# A nanobody against a DUF6265 domain from Ignavibacteria

A glutamate stands on a strand of this DUF6265 domain-containing protein from an Ignavibacteria bacterium, placing a negative charge beside a patch of aromatic and aliphatic side chains. The binder modelled against this site is a 120-residue nanobody, numbered sequentially rather than by an antibody scheme.

Target sequence: MAEIIIILAKLLGVWEGIQGSGIYHEEWRRLSNNLLEGRAYMVKKGEIINPENLKIVIEDDEVYYVADVSHNEAPVRFRMTSFSETILVFENPSHDFPQKITYDLAEEGWLKAVIEAEREGKIRKVEFRLKKTD

Starting nanobody: QVQLQESGGGLVQAGGSLRLSCAASGSFMPILEDGWYRQAPGKQRELLASIFSDDDTDYADSVKDRFTISRDNAKNTVYLQINSLKPEDTAVYYCNSLQFYFITSGKQYWGQGTQVTVSS

Here is the predicted structure of the unmutated complex.
Amino acid sequence: MAEIIIILAKLLGVWEGIQGSGIYHEEWRRLSNNLLEGRAYMVKKGEIINPENLKIVIEDDEVYYVADVSHNEAPVRFRMTSFSETILVFENPSHDFPQKITYDLAEEGWLKAVIEAEREGKIRKVEFRLKKTD
Amino acid sequence: QVQLQESGGGLVQAGGSLRLSCAASGSFMPILEDGWYRQAPGKQRELLASIFSDDDTDYADSVKDRFTISRDNAKNTVYLQINSLKPEDTAVYYCNSLQFYFITSGKQYWGQGTQVTVSS
């Protein structure tokens, strides 16, 4: 439990990176020892596109990544399946894409995020490389 | 939201060719993968071709010598060139786009389908 709180502290802050023709933004802040609140969005041609509210919650010895992907859909929950000092892995096998989210915080000032799923018998991955900003 | 519209289907004689188009409209997010599928009556839908965000392509073995997927990003359109058509290629052809809004929210969009009928 305390180890999870420490690794989650590395995620705190504001992160951004080029993704396709836009800039992806992800922000995390701690509301309590059991709750991080996040926000994700794209900026394209000066406009914010599809902001999403995120949470990381600790419930009964489990950790969940929770995404509210639209006001017309139920939130999507990904259970933490593994972690290290610098790596967080969240999974939801029932989701169409992604089924797995990996955050890699090993490089100072960088957040590498990999999302992936099995599609038609093959693993498909997308990588986000985000730099910490102030 | 994203809407996909297929076109280019129709009746064609065996040995003929068609070019299917899939035009995307609505809010456009980074594309993870676009694909073409088909479904014949009483059969499961099968994946024919995929084109990925890096323009890599993949094909089902049954069609790889006859079908070609391509994309025009300026027109938000994906194409499937289908050559050397056989009666067994008769099916409804669907396009699919996997797009993401955020790291956690890839979403698949399906077109309504276009009928391809190959006669002897």

All structures and effects on binding described here are computed, not measured.

Initially, the nanobody's CDR3 sets Ile103 into the hydrophobic patch, while its Thr104 hydrogen-bonds to that glutamate, target Glu52. Binder Glu33 and Asp58 form salt bridges with target Arg119 and Lys122. Each candidate is compared with the baseline, the best design so far, and substitutions always refer to the nanobody.

## Phe52Ala, Tyr101Ser and Ile103Arg

Applied to the baseline, these substitutions are predicted to be binding-neutral. In CDR3, Arg103 trades nonpolar contacts for salt bridges to target Glu26 and Glu52 and hydrogen bonds to nearby tyrosines. The smaller Ala52 in CDR2 and Ser101 in CDR3 largely give up target Arg124 and Asn50, respectively. Gains and losses may cancel, and the baseline stays.

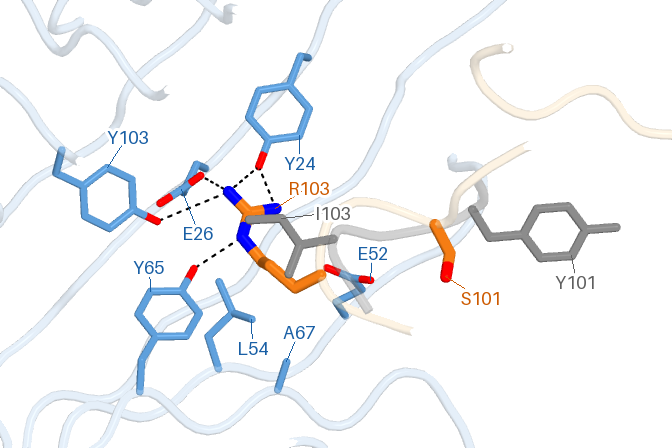
Ile103Arg and Tyr101Ser near target Tyr24, Glu26, Glu52 and Tyr65, with the old binder overlaid on the new pose, old side chains gray, new ones orange and target residues blue. Throughout, dashed lines are the polar contacts of just the one model drawn; a bond that most other predictions lack is treated as absent in the text.

## Phe100Leu and Thr104Ser

Taken together, this CDR3 pair appears to leave predicted binding unchanged. Leu100 settles against target Ile115, Val126 and Phe128, where phenylalanine only grazed the last. Ser104 keeps the hydrogen bond to target Glu52 but, lacking a methyl group, loses Ala67, Phe78 and Ile101. Neither is kept.

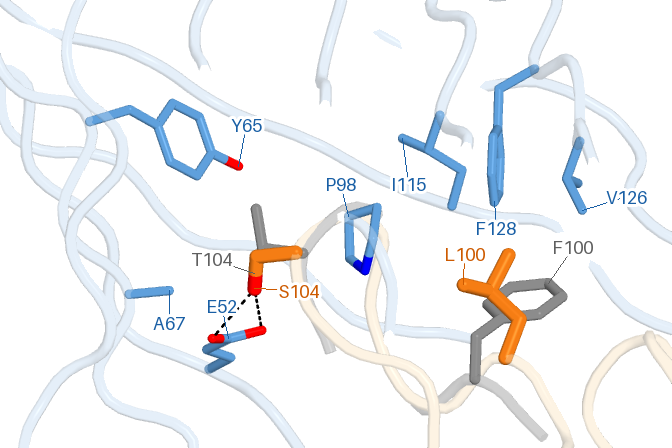
Thr104Ser and Phe100Leu with target Glu52, Tyr65, Ile115, Val126 and Phe128.

## Phe52Trp and Tyr101His

For Phe52Trp with Tyr101His, the computed call is no difference. The larger indole reaches target Arg119 as well as Arg124, and His101 lies against target Asn50 as tyrosine did. Binder Ile103 meanwhile loses target Ile115. The baseline stands.

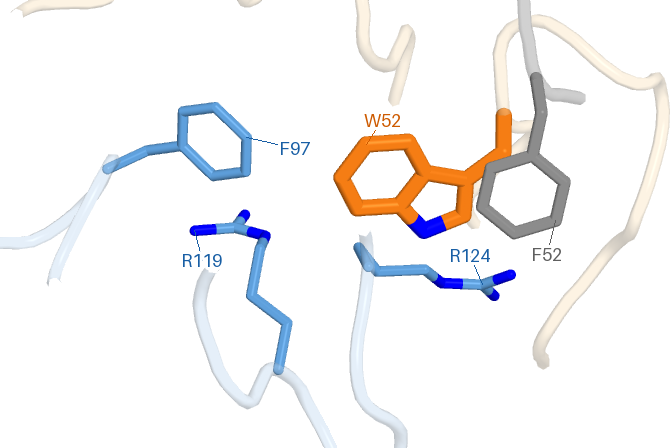
Phe52Trp beside target Phe97, Arg119 and Arg124.

## Ser105Gly

The Ser105Gly variant is predicted to bind about as well as the baseline. This CDR3 serine rests against target Val69, whereas glycine merely brushes Phe97 and Pro98. The lost contact seems to matter little here, and serine stays.

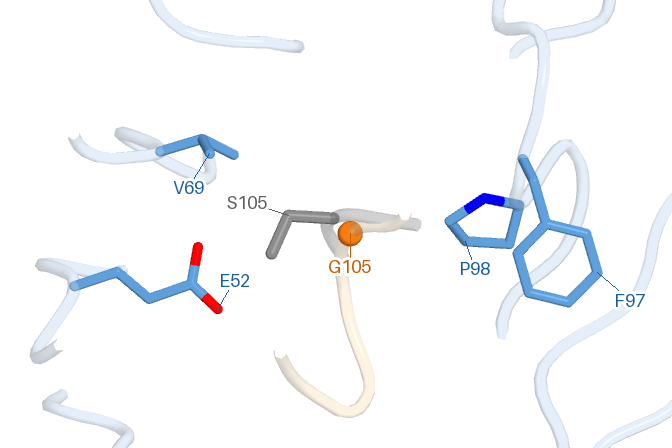
Ser105Gly near target Glu52, Val69, Phe97 and Pro98.

## Phe102Gly

Applied to the baseline, Phe102Gly is predicted to favor binding. The CDR3 ring lay against target Ala40, Tyr41 and Asn50 through Glu52, and glycine gives up nearly all of this. However, binder Tyr101 gains a backbone hydrogen bond to target Asn50, and Asp56 replaces Asp58 as the partner of target Lys122. A smaller, more flexible residue may let the loop seat better. This becomes the baseline.

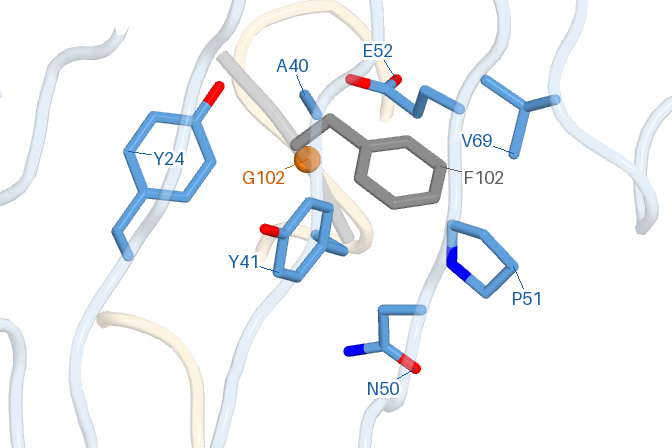
Phe102Gly with target Ala40, Tyr41, Asn50, Pro51 and Glu52.

## Phe52Trp and Thr104Ser

Taken together, these substitutions appear to favor binding in the model. Trp52 extends from target Arg124 to Arg119 and Phe97, its broad ring suiting both guanidinium and aromatic neighbors. Ser104 sheds threonine's nonpolar contacts but holds target Glu52 through both side chain and backbone. Each appeared earlier in a neutral pair, so the gain may depend on their combination or on Gly102. Both are carried forward.

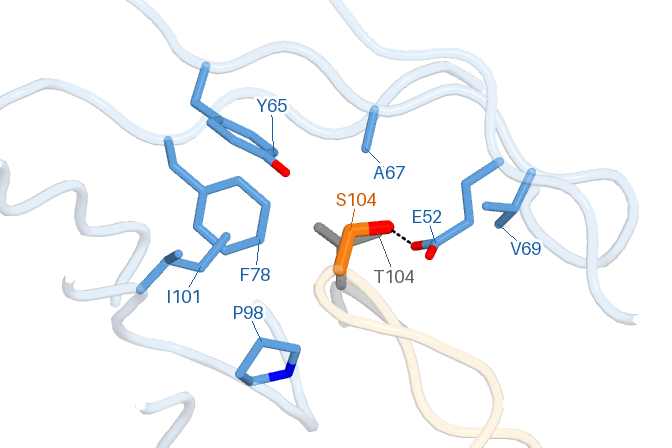
Thr104Ser among target Glu52, Tyr65, Ala67 and Phe78.

## Pro30Ser and Asp56Glu

For Pro30Ser with Asp56Glu, the computed call is worse. In CDR2, Asp56 forms salt bridges with target Lys122 and Arg124, while the longer glutamate keeps only Lys122. Position 30 in CDR1 makes scant contact either way, though losing proline may loosen the loop. Either change could be responsible, and both are dropped.

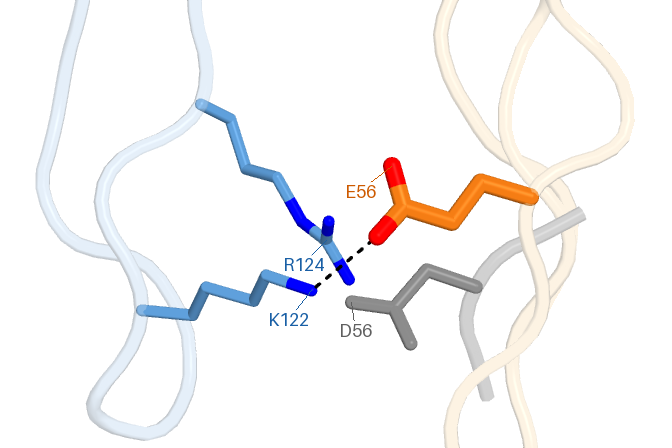
Asp56Glu beside target Lys122 and Arg124.

## Ile103Lys and Gly106Ser

This variant is expected to bind about as well as the baseline. Lys103 runs its methylene chain along the hydrophobic patch and offers its amine to target Glu26, Tyr65 and Tyr103. In CDR3, Ser106 preserves glycine's backbone hydrogen bond to target Phe97 but loses the one to His71. The pair is not adopted.

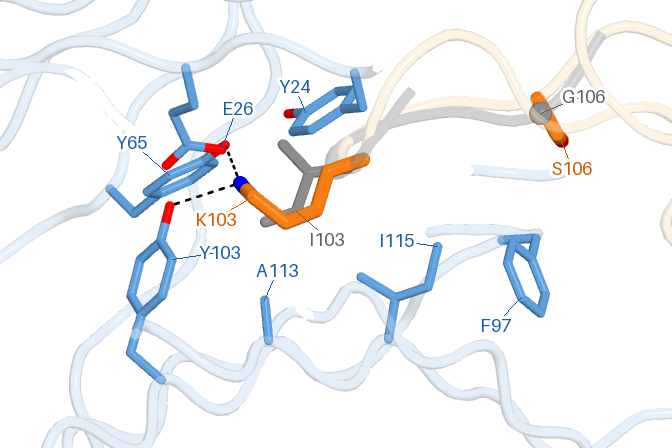
Ile103Lys and Gly106Ser with target Glu26, Tyr65, Phe97 and Tyr103.

## Asp58Asn and Gly106Ser

Applied to the baseline, this pair is predicted to favor binding. Asn58 in CDR2 lies against target Glu120 as aspartate did, plausibly with less repulsion. Ser106 retains the backbone bonds to target His71 and Phe97, and now also rests against Phe97 and hydrogen-bonds to its backbone through the hydroxyl. The credit cannot be divided, and both enter the baseline.

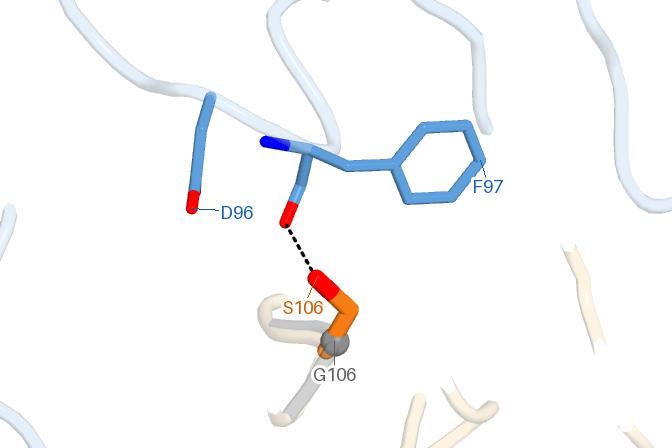
Gly106Ser beside target Asp96 and Phe97.

## Phe28Gln, Phe100His and Tyr101Ser

Taken together, these substitutions appear to weaken predicted binding. Gln28 in CDR1 keeps the backbone hydrogen bond to target Lys44. His100, however, retains Phe128 while losing target Gln19, Met42 and Val126, and Ser101 keeps only Asn50 of tyrosine's broad footprint. The backbone bonds from binder Ile103 and Ser104 to target Glu52 also vanish. Reduced nonpolar coverage may contribute, and the candidate is set aside.

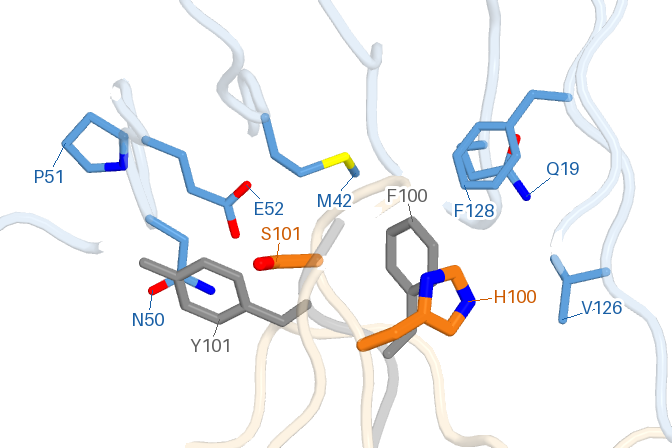
Tyr101Ser and Phe100His with target Gln19, Met42, Asn50, Val126 and Phe128.

## Ile103Lys

For Ile103Lys alone, the computed call is worse. Lysine touches the same target residues as isoleucine, Tyr24, Tyr103, Ile115 and Phe128, and adds a salt bridge to Glu26 and hydrogen bonds to Tyr65 and Tyr103. These bonds may not repay the cost of stripping water from a charge. Binder Phe100 also loses target Val126, and Ser106 fits less closely against target Phe97. Isoleucine stays.

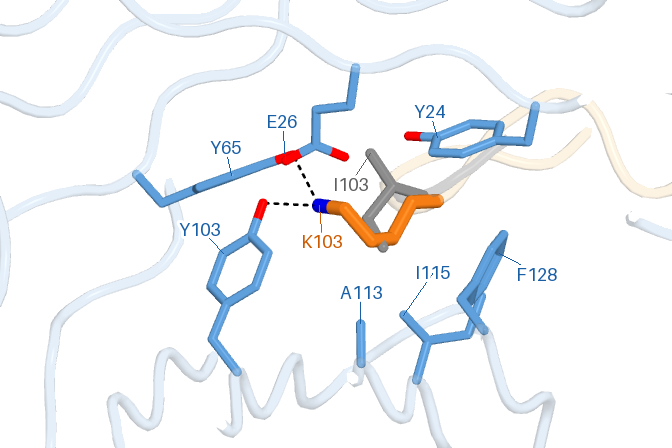
Ile103Lys among target Tyr24, Glu26, Tyr65, Tyr103, Ile115 and Phe128.

## Ile103Lys and Ser105Gly

This variant is predicted to bind less avidly than the baseline. Lys103 again pairs with target Glu26, while Gly105 forfeits serine's contact with target Val69 and its hydrogen bond to His71. Lysine alone is already unfavorable, so glycine's share is uncertain. Neither is retained.

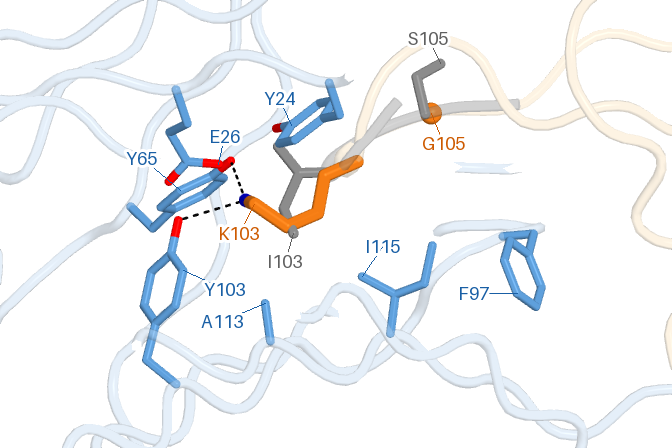
Ile103Lys and Ser105Gly with target Tyr24, Glu26, Tyr65 and Phe97.

## Ser104Val

Applied to the baseline, Ser104Val is predicted to disfavor binding strongly. Valine fits against target Tyr65, Ala67, Phe78 and Ile101, but both the side-chain and backbone hydrogen bonds to Glu52 disappear. The starting threonine has a similar shape and the same nonpolar neighbors, so the likely problem is a wholly nonpolar group beside the target's carboxylate. Serine remains.

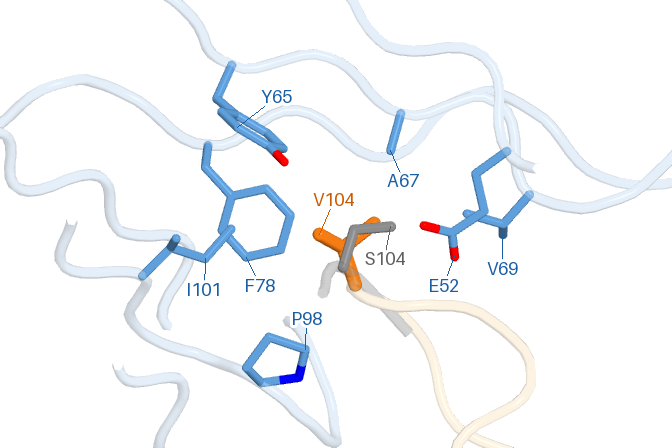
Ser104Val among target Glu52, Tyr65, Ala67, Phe78 and Ile101.

## Ser53Lys, Phe100Leu and Tyr101Met

Taken together, these substitutions appear to favor binding in the model. Lys53 in CDR2 skims target Lys125 and Val126, where serine had no steady partner. Leu100 keeps target Gln19 and Phe128 but loses Met42 and Val126, and Met101 abandons tyrosine's hydrogen bonds to target Asn50 and Pro51. These contacts do not explain the gain. Bonds do form elsewhere, from binder Asn58 to target Lys122 and from the Ile103 backbone to target Tyr24, although backbone bonds to Glu52 are lost. All three substitutions join the baseline.

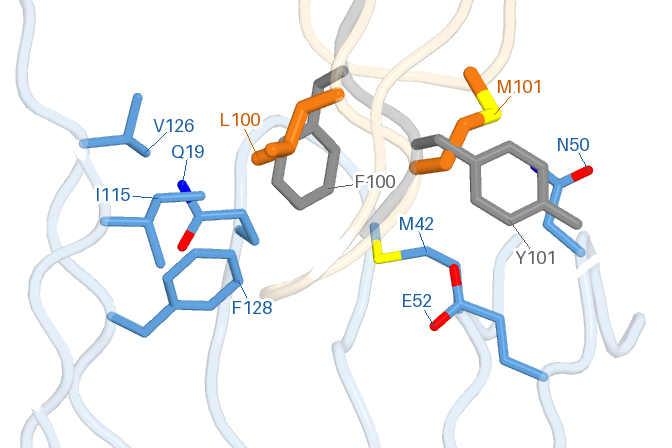
Tyr101Met and Phe100Leu with target Gln19, Met42, Asn50, Glu52 and Phe128.

## Thr57Asn

For Thr57Asn, the computed call is no difference. This CDR2 position loses its backbone hydrogen bond to target Lys122, perhaps harmlessly because binder Asp56 and Asn58 also engage that lysine. Threonine is kept.

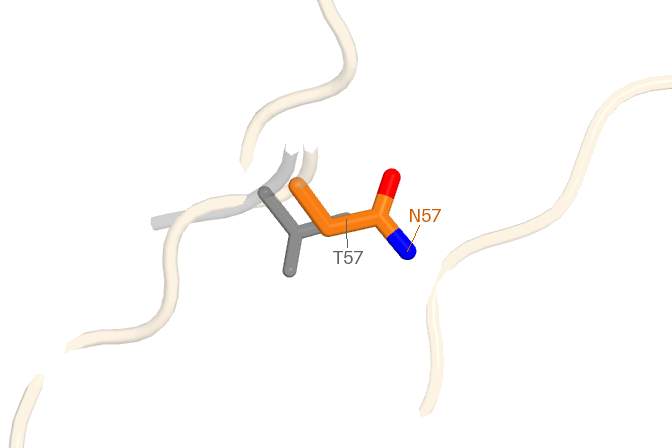
Thr57Asn, with no target residue close enough to be drawn.

## Trp52Tyr

The Trp52Tyr variant is expected to bind less avidly than the baseline. Tyrosine still meets target Arg124 but no longer reaches Phe97, and binder Asn58 lets go of target Lys122. The indole's span seems useful in this setting, although the starting design tolerated even alanine here alongside other changes. Tryptophan stays.

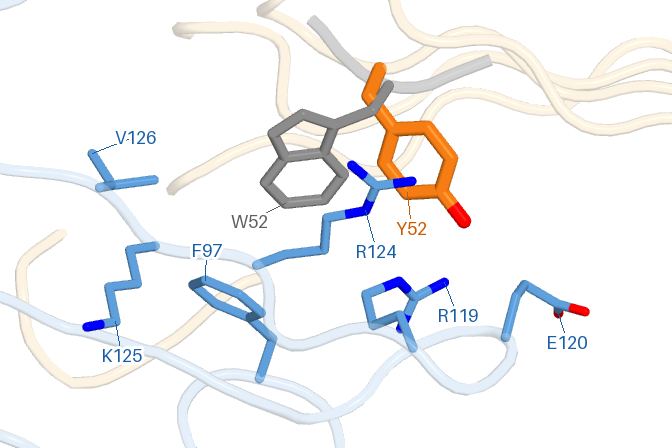
Trp52Tyr near target Phe97, Arg119 and Arg124.

## Ser104Asp

Applied to the baseline, Ser104Asp is predicted to be binding-neutral. Aspartate gives up the hydrogen bond to target Glu52 and brings a like charge close to it, but hydrogen-bonds to Tyr65 and adds contact with Ala67. Set beside valine, this suggests that having a polar partner matters more than which partner it is. The baseline is unchanged.

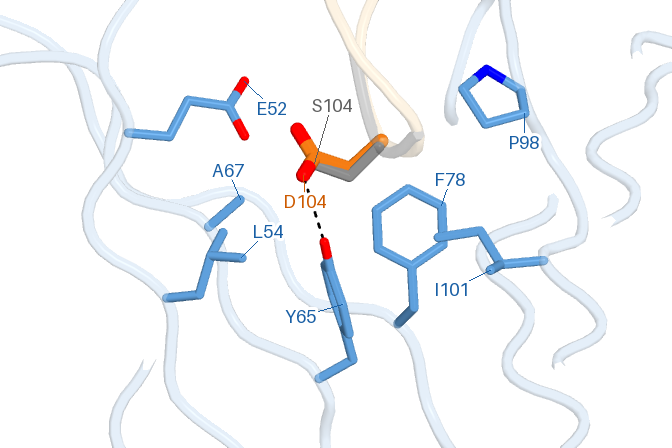
Ser104Asp among target Glu52, Tyr65, Ala67 and Phe78.

## Ile103Arg and Ser105Tyr

Taken together, these substitutions appear to weaken predicted binding. Arg103 forms a salt bridge with target Glu26 and hydrogen bonds with Tyr24 and Tyr103, but loses Ile101. Tyr105 exchanges serine's hydrogen bond to target Glu52 for contact with Val69 and Glu73, and binder Leu100 shifts off target Gln19 and Phe128. Either charge burial or added bulk could be responsible, and both changes are discarded.

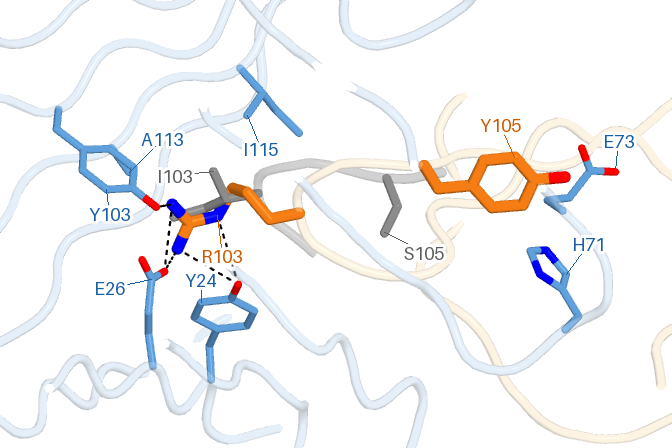
Ile103Arg and Ser105Tyr with target Tyr24, Glu26, Glu73 and Tyr103.

## What the target asks of a binder

The best design overall carries Phe52Trp, Ser53Lys, Asp58Asn, Phe100Leu, Tyr101Met, Phe102Gly, Thr104Ser and Gly106Ser. It is predicted to bind far better than the starting nanobody, with a confidently modelled interface.

Final nanobody: QVQLQESGGGLVQAGGSLRLSCAASGSFMPILEDGWYRQAPGKQRELLASIWKDDDTNYADSVKDRFTISRDNAKNTVYLQINSLKPEDTAVYYCNSLQLMGISSSKQYWGQGTQVTVSS

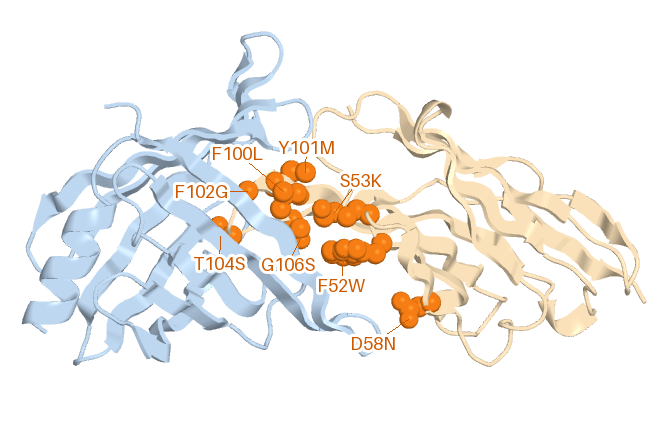
The whole final complex, with the target pale blue, the binder pale orange and side chains that differ from the start as orange spheres.

The predictions favor a CDR3 with glycine at 102, isoleucine at 103 against target Tyr24, Ile101, Tyr103, Ile115 and Phe128, and a small polar residue at 104 beside target Glu52 and Tyr65. Serines at 105 and 106 hydrogen-bond to target Glu52 and the Phe97 backbone, while a nonpolar side chain at 100 covers target Phe128.

Outside CDR3, the favored design spans target Phe97 and Arg124 with tryptophan at 52. Its Glu33 and Asp56 answer the target's basic Arg119, Lys122 and Arg124, and a neutral Asn58 sits by target Glu120. Support for positions 56, 58, 100 and 106 comes only from combined substitutions, and position 33 is never varied.

The predictions argue most strongly against valine at 104, and also against tyrosine in place of Trp52 and a return to phenylalanine at 102. A positive charge at 103 is best avoided too: it reaches target Glu26 every time, yet no candidate carrying it improves predicted binding.